The target was Pyrin domain containing 1.

Target sequence: MGKKRDAILEALENLTTDELKKFKLKVGAVQLREGCRNIPRGALLPLDSVDLTDKLVAFYREDYAAELTAAVLLDMGMQEEATRLKGVA

Starting minibinder: SRLMRKIERLIRKFLRDIRGASKKEKKRLARKMVKKVKRAAEKDPSLSRAQLREVEELARDLAMSIMEIFEDGHDDLLEEVLNGHVRQVRQVL

Predicted complex (target, then binder):
């Protein structure tokens, strides 16, 4: 249980229902570093913020999960949230 | 690859066909396009069984993504999701 995992959870818990749906769609489609695969959408859709955070950390590990979460939030126009998350890193 | 070119053609046709279409028609066209992607993969002799299963899973996930997009009004994400699908299939092959 790391500081970055907690920061991801805080960011995702503060999303509206609509924003969380957009986040899941974007994470499922985002271009990743070489050797990484996207999490299937069927595995993301039913997850609340807690389970989504844990899935991201399990799939990508804490450091990359945080980096990826911040990148997707920034792409959604949520700069303050992305910057706050990067500040924990 | 020949499968990638066919998938890209199917996606381009889909994007043309949905212009001006109702939500109901967009969903119907999306299901039709995904069915053709699955069929194209099934007919491609160069795919291993594992590759075929992965492509079919990606096609199911694409259909779910597109249905959510049209249902919830996130149409601005459609091309991003489609481009992601193409990249993900390429990684399998």
């Amino acid at each position: 249980m790391g500081k970055k995992r907690d920061a991801i959870l805080e960011a995702l818990e503060n999303l509206t229902t609509d924003e969380l749906k957009k986040f899941k769609l974007k994470v499922g489609a985002v271009q990743l570093r070489e050797g990484c695969r996207n999490i299937p959408r069927g595995a993301l859709l039913p997850l609340d913020s807690v389970d989504l955070t844990d899935k991201l950390v399990a799939f990508y590990r804490e450091d990359y999960a945080a980096e990826l979460t911040a990148a997707v939030l920034l792409d959604m126009g949520m700069q303050e949230e992305a910057t706050r998350l990067k500040g924990v890193a | 690859s020949r499968l990638m070119r066919k998938i890209e053609r199917l996606i381009r046709k889909f994007l043309r066909d949905i212009r001006g279409a109702s939500k109901k028609e967009k969903k119907r066209l999306a299901r039709k396009m995904v069915k053709k992607v699955k069929r194209a993969a099934e007919k491609d002799p160069s795919l291993s069984r594992a590759q075929l299963r992965e492509v079919e899973e990606l096609a199911r996930d694409l259909a779910m993504s597109i249905m959510e997009i049209f249902e919830d009004g996130h149409d601005d994400l459609l091309e991003e999701v489609l481009n992601g699908h193409v990249r993900q299939v390429r990684q399998v092959l």

All structures and outcomes here were predicted by computer, and none was measured at the bench.

## Trial 1

Swapping aspartate 72 to methionine, glutamate 80 to histidine and glutamine 91 to valine made predicted binding deteriorate sharply. In the starting design, the first parent sequence, Asp72 (helix 3) and Glu80 (helix 4) formed salt bridges with target Lys21 and Lys26 respectively, while Gln91 only grazed the target. The variant could not be placed reliably. Losing those charge pairs was a plausible cause, though no swap was isolated.

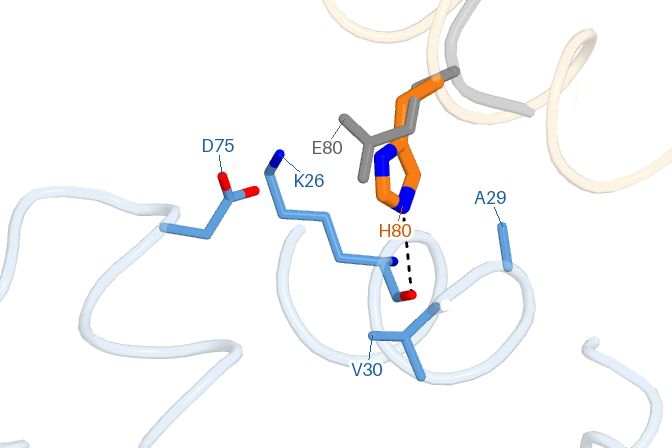
Glutamate 80 to histidine near target Lys26 and Asp75, with the old side chain gray, the new one orange and target residues blue. Dashes in these pictures mark polar contacts in a single prediction; the discussion ignores those that don't recur across predictions.

## Trial 2

Following the swap of leucine 77 to arginine, the modelled complex showed severely impaired binding. Leu77, on helix 4, had rested against target Lys22, Leu25 and Lys26, and no dependable arrangement emerged without it. Arginine probably spoiled a nonpolar fit while bringing positive charge between the lysines.

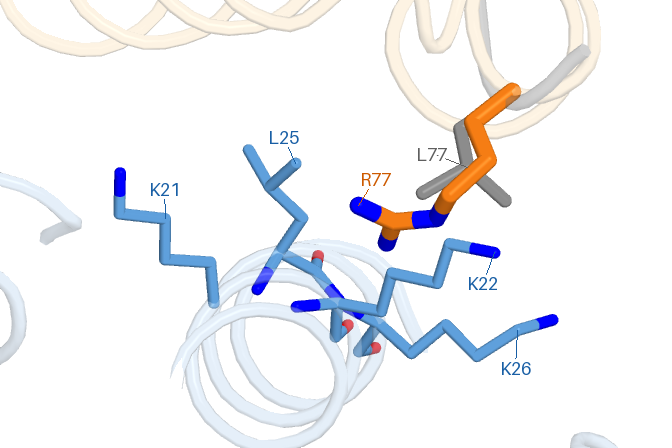
Leucine 77 to arginine, overlaid on the earlier pose, with target Lys22, Leu25 and Lys26.

## Trial 3

Binding was evaluated for methionine 64 to tryptophan, which hurt predicted affinity. On helix 3, Met64 had lain against target Gly42 and Leu45, whereas tryptophan kept only Leu45. A flexible chain may have followed the surface beside the glycine better than a rigid ring.

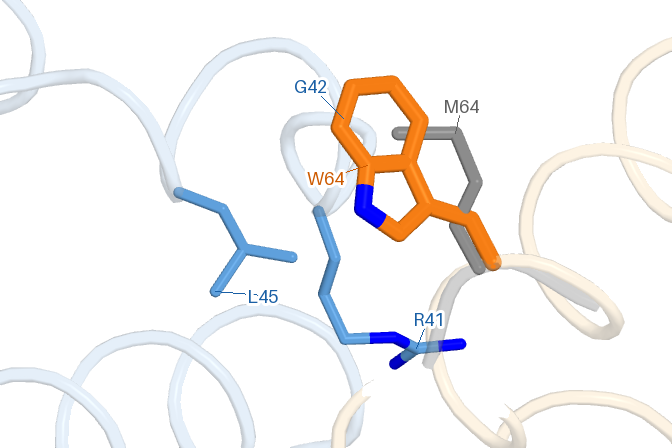
Methionine 64 to tryptophan, with target Gly42 and Leu45.

## Trial 4

After the swap of arginine 87 to tyrosine, the binder was expected to bind far more loosely. From helix 4, Arg87 had hydrogen-bonded to the backbone of target Ala29 and leaned on Gln31. The variant had no trustworthy placement, perhaps because tyrosine could not reproduce arginine's flexible reach to that backbone.

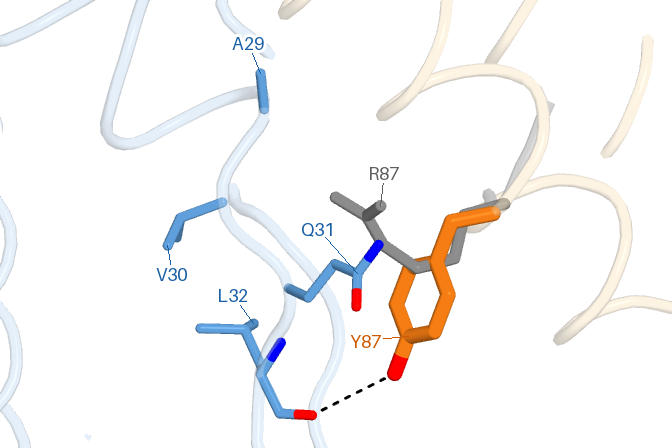
Arginine 87 to tyrosine, with target Ala29, Val30 and Gln31.

## Trial 5

Predicted binding after the swap of histidine 74 to phenylalanine improved. His74, in the loop between helices 3 and 4, had hydrogen-bonded to target Asp18 and touched Lys22. Phenylalanine gave up the bond but spread across target Asp18, Lys21, Lys22 and Leu25. Covering the leucine and the lysines' hydrocarbon stems apparently outweighed the loss. This variant became the parent sequence.

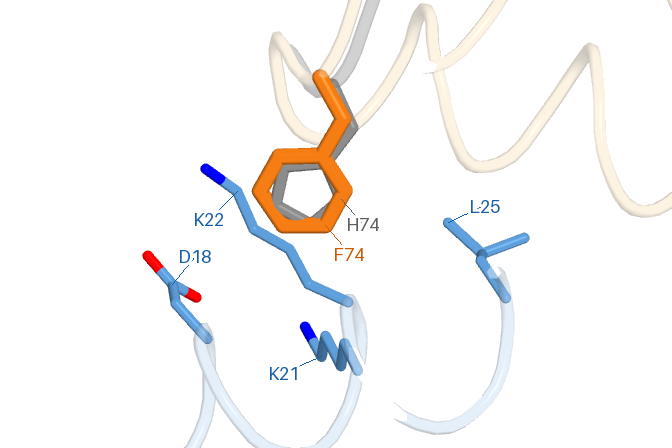
Histidine 74 to phenylalanine, with target Asp18, Lys21, Lys22 and Leu25.

## Trial 6

Following the swap of valine 81 to phenylalanine, the complex showed greatly impaired binding in the prediction. Val81, on helix 4, had just brushed target Ala29. The ring reached target Arg41, but binder Leu77 lost contact with target Lys26, suggesting that the added bulk disturbed the helix's seating.

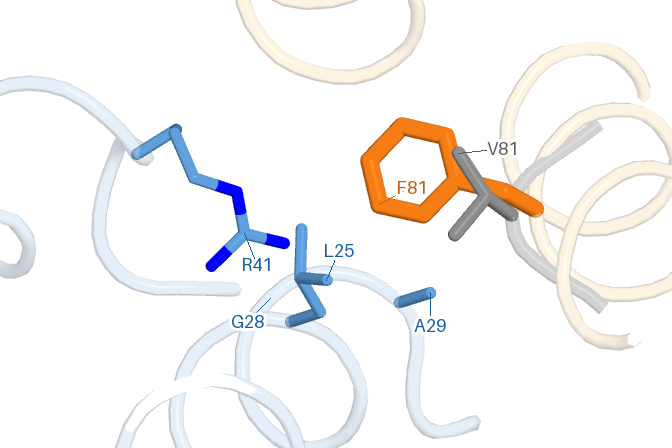
Valine 81 to phenylalanine, with target Leu25, Ala29 and Arg41.

## Trial 7

Glycine 84 to tryptophan, arginine 87 to histidine and glutamine 88 to glycine were evaluated together and badly hurt predicted binding. On helix 4, Gly84 had sat close to target Ala29, Arg87 had bonded to that residue's backbone, and Gln88 had hydrogen-bonded to target Asn38 and the Gly28 backbone. No reliable complex emerged. Crowding, lost hydrogen bonds or both could have been responsible.

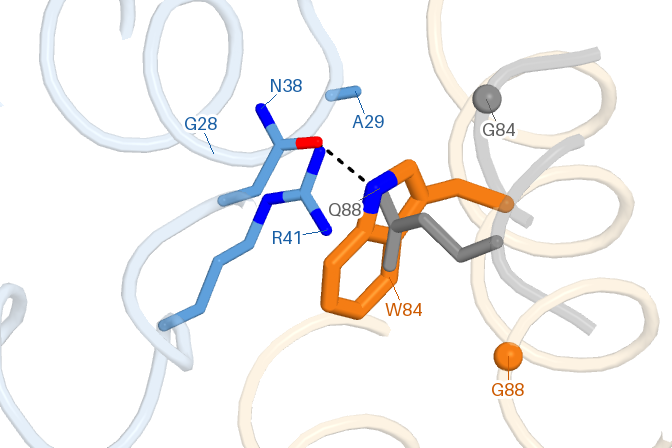
Glycine 84 to tryptophan and glutamine 88 to glycine, with target Gly28, Ala29 and Asn38.

## Trial 8

After the swap of isoleucine 66 to leucine, the binder was predicted to bind tighter. Neither residue at this helix 3 position made lasting contact with the target, but binder Arg87 gained a hydrogen bond to the backbone of target Val30. The benefit was presumably indirect, perhaps through packing between the binder's helices. Leu66 joined the parent sequence.

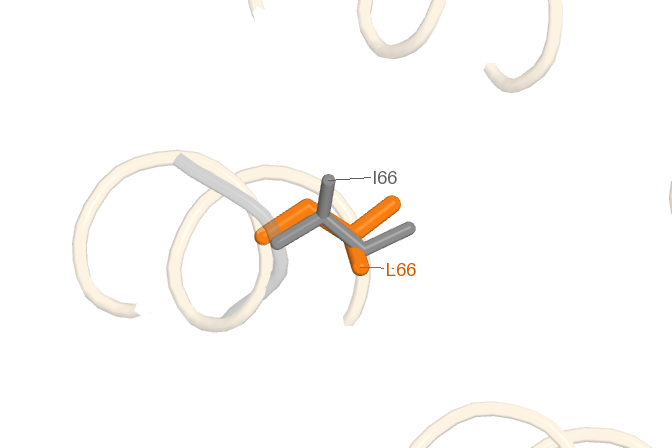
Isoleucine 66 to leucine, with no target residue near enough to draw.

## Trial 9

Modelled binding after the swap of arginine 87 to asparagine deteriorated greatly. Arginine's bonds to the backbone of target Ala29 and Val30 disappeared along with its Gln31 contact, and binder Met64 came away from target Leu45. Asparagine can donate hydrogen bonds but was probably too short to deliver them here.

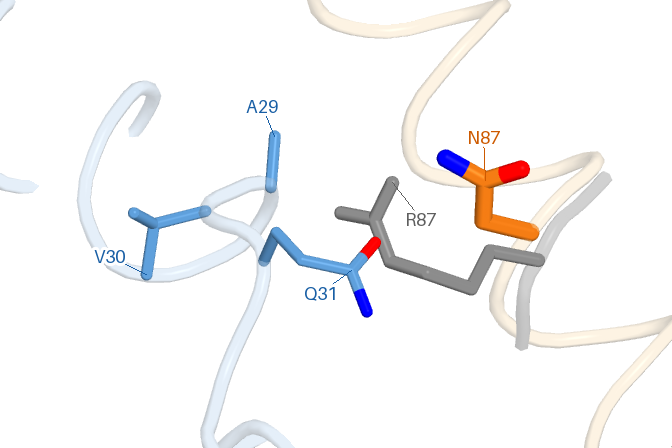
Arginine 87 to asparagine, with target Ala29, Val30 and Gln31.

## Trial 10

Following swaps of valine 81 to threonine, arginine 87 to phenylalanine and glutamine 88 to histidine, the computed complex showed much weaker binding. Thr81 remained peripheral, and Phe87 retained target Gln31 without the backbone bonds. His88 bonded to the backbone of target Val30 in place of Gly28 and Asn38. The rearranged hydrogen bonding seemed a poor substitute, although individual effects could not be separated.

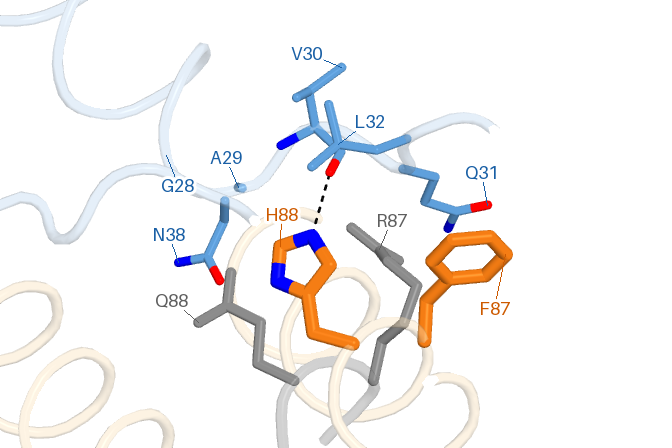
Glutamine 88 to histidine and arginine 87 to phenylalanine, with target Gly28, Val30, Gln31 and Asn38.

## Trial 11

Binding was evaluated for valine 92 to alanine, which neither helped nor hurt in the prediction. Near the end of helix 4, valine had no persistent target contact and alanine only skimmed target Arg37, so little seemed to depend on this position. The parent sequence kept valine.

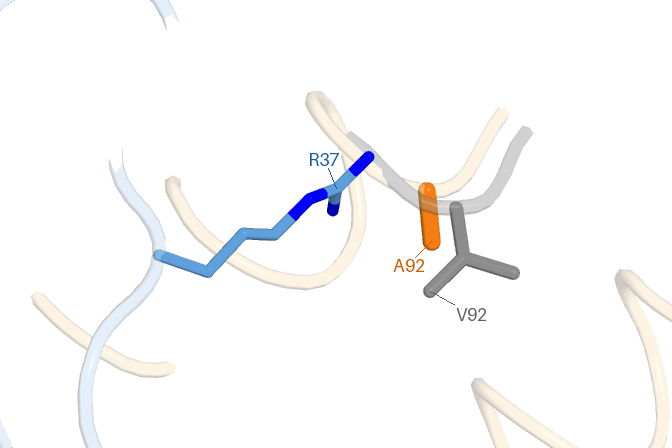
Valine 92 to alanine, with target Arg37.

## Trial 12

After swaps of glutamate 68 to serine, aspartate 76 to glycine and glycine 84 to asparagine, the binder was expected to bind much more loosely. Ser68 largely withdrew from target Leu45, and Gly76 lost a faint contact with target Lys22. Asn84 hydrogen-bonded to target Asn38, Arg41 and the Ala29 backbone, but binder Gln88 lost its own bonds and Met64 left target Leu45. Asparagine may have displaced Gln88, and glycine may have loosened helix 4.

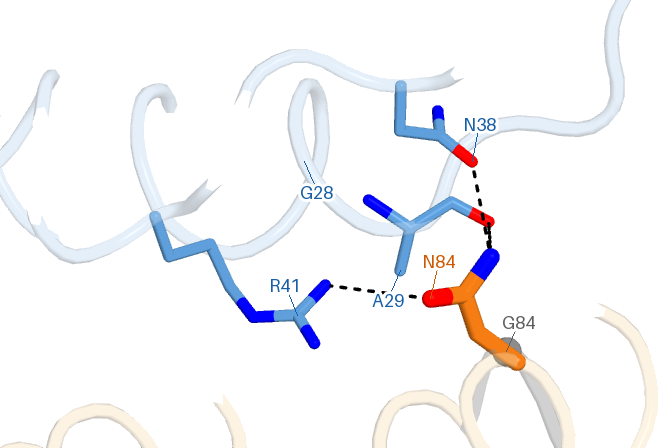
Glycine 84 to asparagine, with target Ala29, Asn38 and Arg41.

## Trial 13

With lysine 6 to glutamate, serine 65 to alanine and glutamate 68 to valine, predicted binding improved. Position 6, on helix 1, stayed outside the interface. On helix 3, Ala65 gave up serine's hydrogen bond to target Arg41 but still nestled against it. Glu68 had rested on target Leu45 in the parent sequence, whereas Val68 met target Lys21 and Leu25. This plausibly extended the nonpolar patch around binder Phe74, though no single swap could be credited. All three were carried forward.

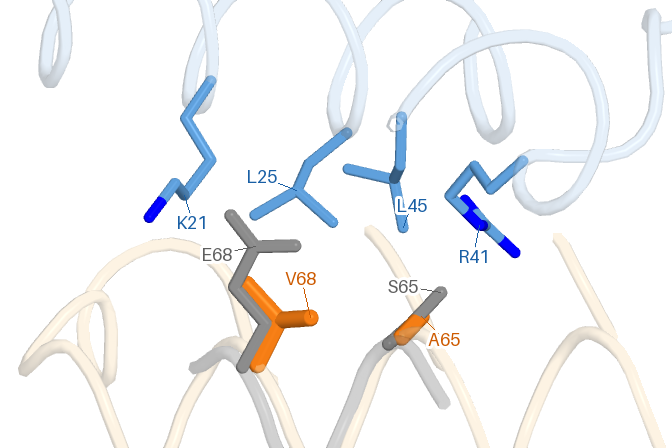
Glutamate 68 to valine and serine 65 to alanine, with target Lys21, Leu25, Arg41 and Leu45.

## Trial 14

Following the swap of arginine 87 to leucine, the modelled complex showed impaired binding. Leucine made only glancing contact with target Gln31, and its side chain could not hydrogen-bond to the Ala29 and Val30 backbone. This again suggested a need for a long, flexible donor.

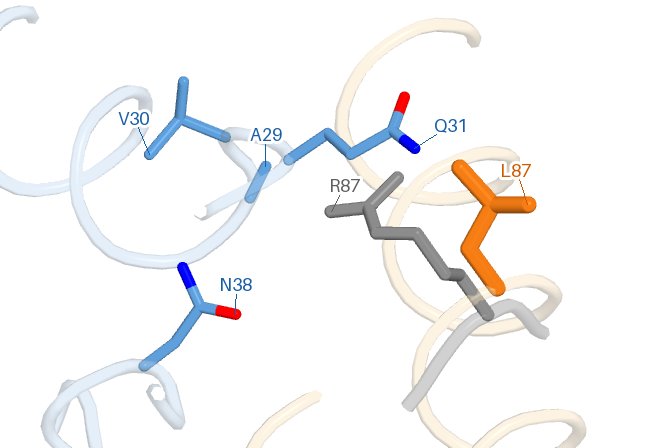
Arginine 87 to leucine, with target Ala29, Val30 and Gln31.

## Trial 15

Binding was evaluated for alanine 65 to isoleucine, which greatly hurt predicted affinity. Isoleucine added target Leu25 and Leu45 to alanine's Arg41 contact. However, binder Met64 lost target Leu45, and binder Val68 lost target Lys21 and Leu25. The larger side chain appeared to gain contact at its neighbors' expense.

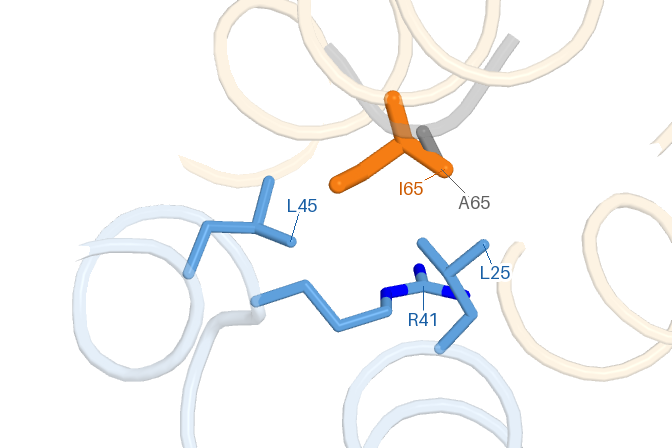
Alanine 65 to isoleucine, with target Leu25, Arg41 and Leu45.

## Trial 16

After swaps of glutamate 56 to lysine, phenylalanine 74 to aspartate and glutamate 80 to valine, the binder was predicted to hold far more loosely. Position 56, on helix 3, did not engage the target. Asp74 paired with target Lys21 but gave up the ring's broad coverage and put negative charge near target Asp18. Val80 touched target Lys26 without the salt bridge, and binder Met64, Ala65 and Val68 each lost contacts. Repulsion and poorer packing may both have contributed.

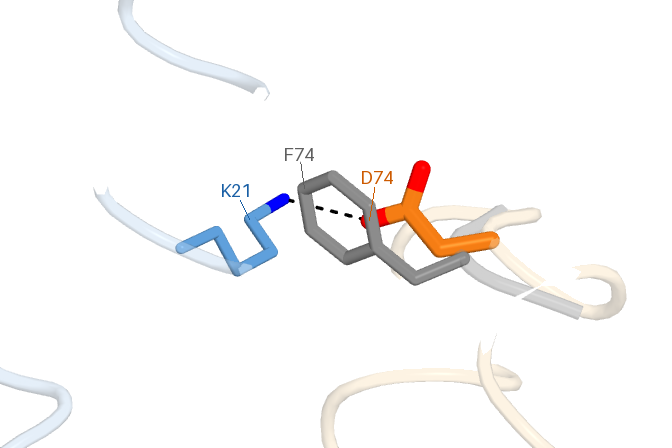
Phenylalanine 74 to aspartate, with the old binder overlaid on the new pose beside target Lys21.

## Trial 17

With alanine 65 to aspartate, phenylalanine 74 to leucine and glutamate 80 to valine, computed binding deteriorated steeply. Asp65 formed a salt bridge with target Arg41 while binder Asp61 lost its own, suggesting competition. Leu74 touched target Lys21 and Lys22 but missed Asp18 and Leu25. The bridges from binder positions 76 and 80 to target Lys22 and Lys26 also vanished, leaving several possible causes.

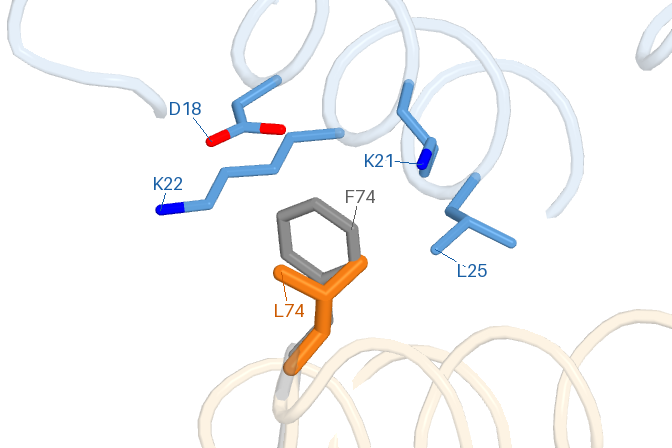
Phenylalanine 74 to leucine, with target Asp18, Lys21, Lys22 and Leu25.

## Trial 18

Following the swap of aspartate 61 to tyrosine, the predicted complex showed severely impaired binding. On helix 3, Asp61 had lain against target Pro40 and held Arg41 through a salt bridge and a backbone hydrogen bond. Tyrosine bonded instead to the backbone of target Lys24 and touched Arg41 and Leu45, while binder Ala65 and Asp76 lost contacts. A compact acid seemed better suited to the arginine than a large neutral ring.

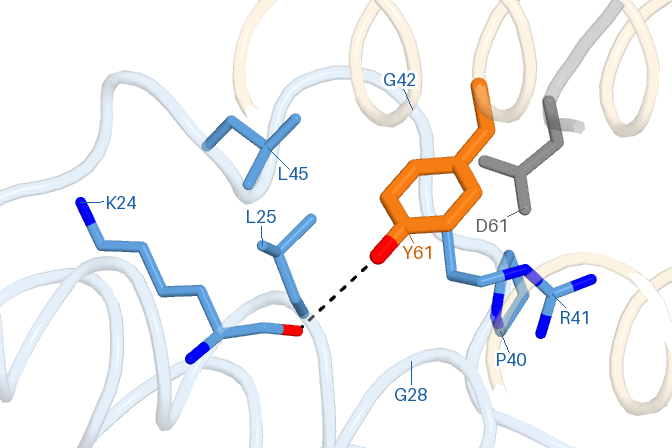
Aspartate 61 to tyrosine, with target Lys24, Pro40, Arg41 and Leu45.

## The resulting design

The best design came from trial 13 and was predicted to bind far better than the start. It carried histidine 74 to phenylalanine, isoleucine 66 to leucine, lysine 6 to glutamate, serine 65 to alanine and glutamate 68 to valine.

Final sequence: SRLMREIERLIRKFLRDIRGASKKEKKRLARKMVKKVKRAAEKDPSLSRAQLREVEELARDLAMALMVIFEDGFDDLLEEVLNGHVRQVRQVL

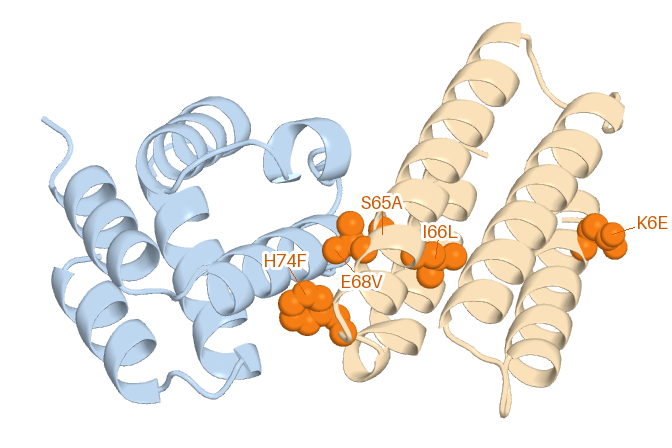
The final complex, with the target pale blue, the binder pale orange and side chains changed from the start as orange spheres.

The predictions favored nonpolar coverage of target Leu25 and the neighboring lysine stems by binder Val68, Phe74 and Leu77, with flexible Met64 over target Gly42 and Leu45, and a small residue at 65 beside target Arg41. Leucine at 66 appeared to help indirectly.

Around that center, the favored design kept acids facing the target's basic residues: Glu54 with Arg37, Asp61 with Arg41, Asp72 with Lys21, Asp76 with Lys22 and Glu80 with Lys26. Only Asp61 among these was tested alone. Binder Arg87 and Gln88 supplied hydrogen bonds to the target backbone from Gly28 to Val30, and every variant lacking Arg87 fared worse.

The predictions disfavored added bulk at binder positions 61, 64, 65 and 81, positive charge at 77 and, less certainly, an acid at 74 or a larger residue than glycine at 84. New contacts were generally unfavorable when they cost neighboring residues their own.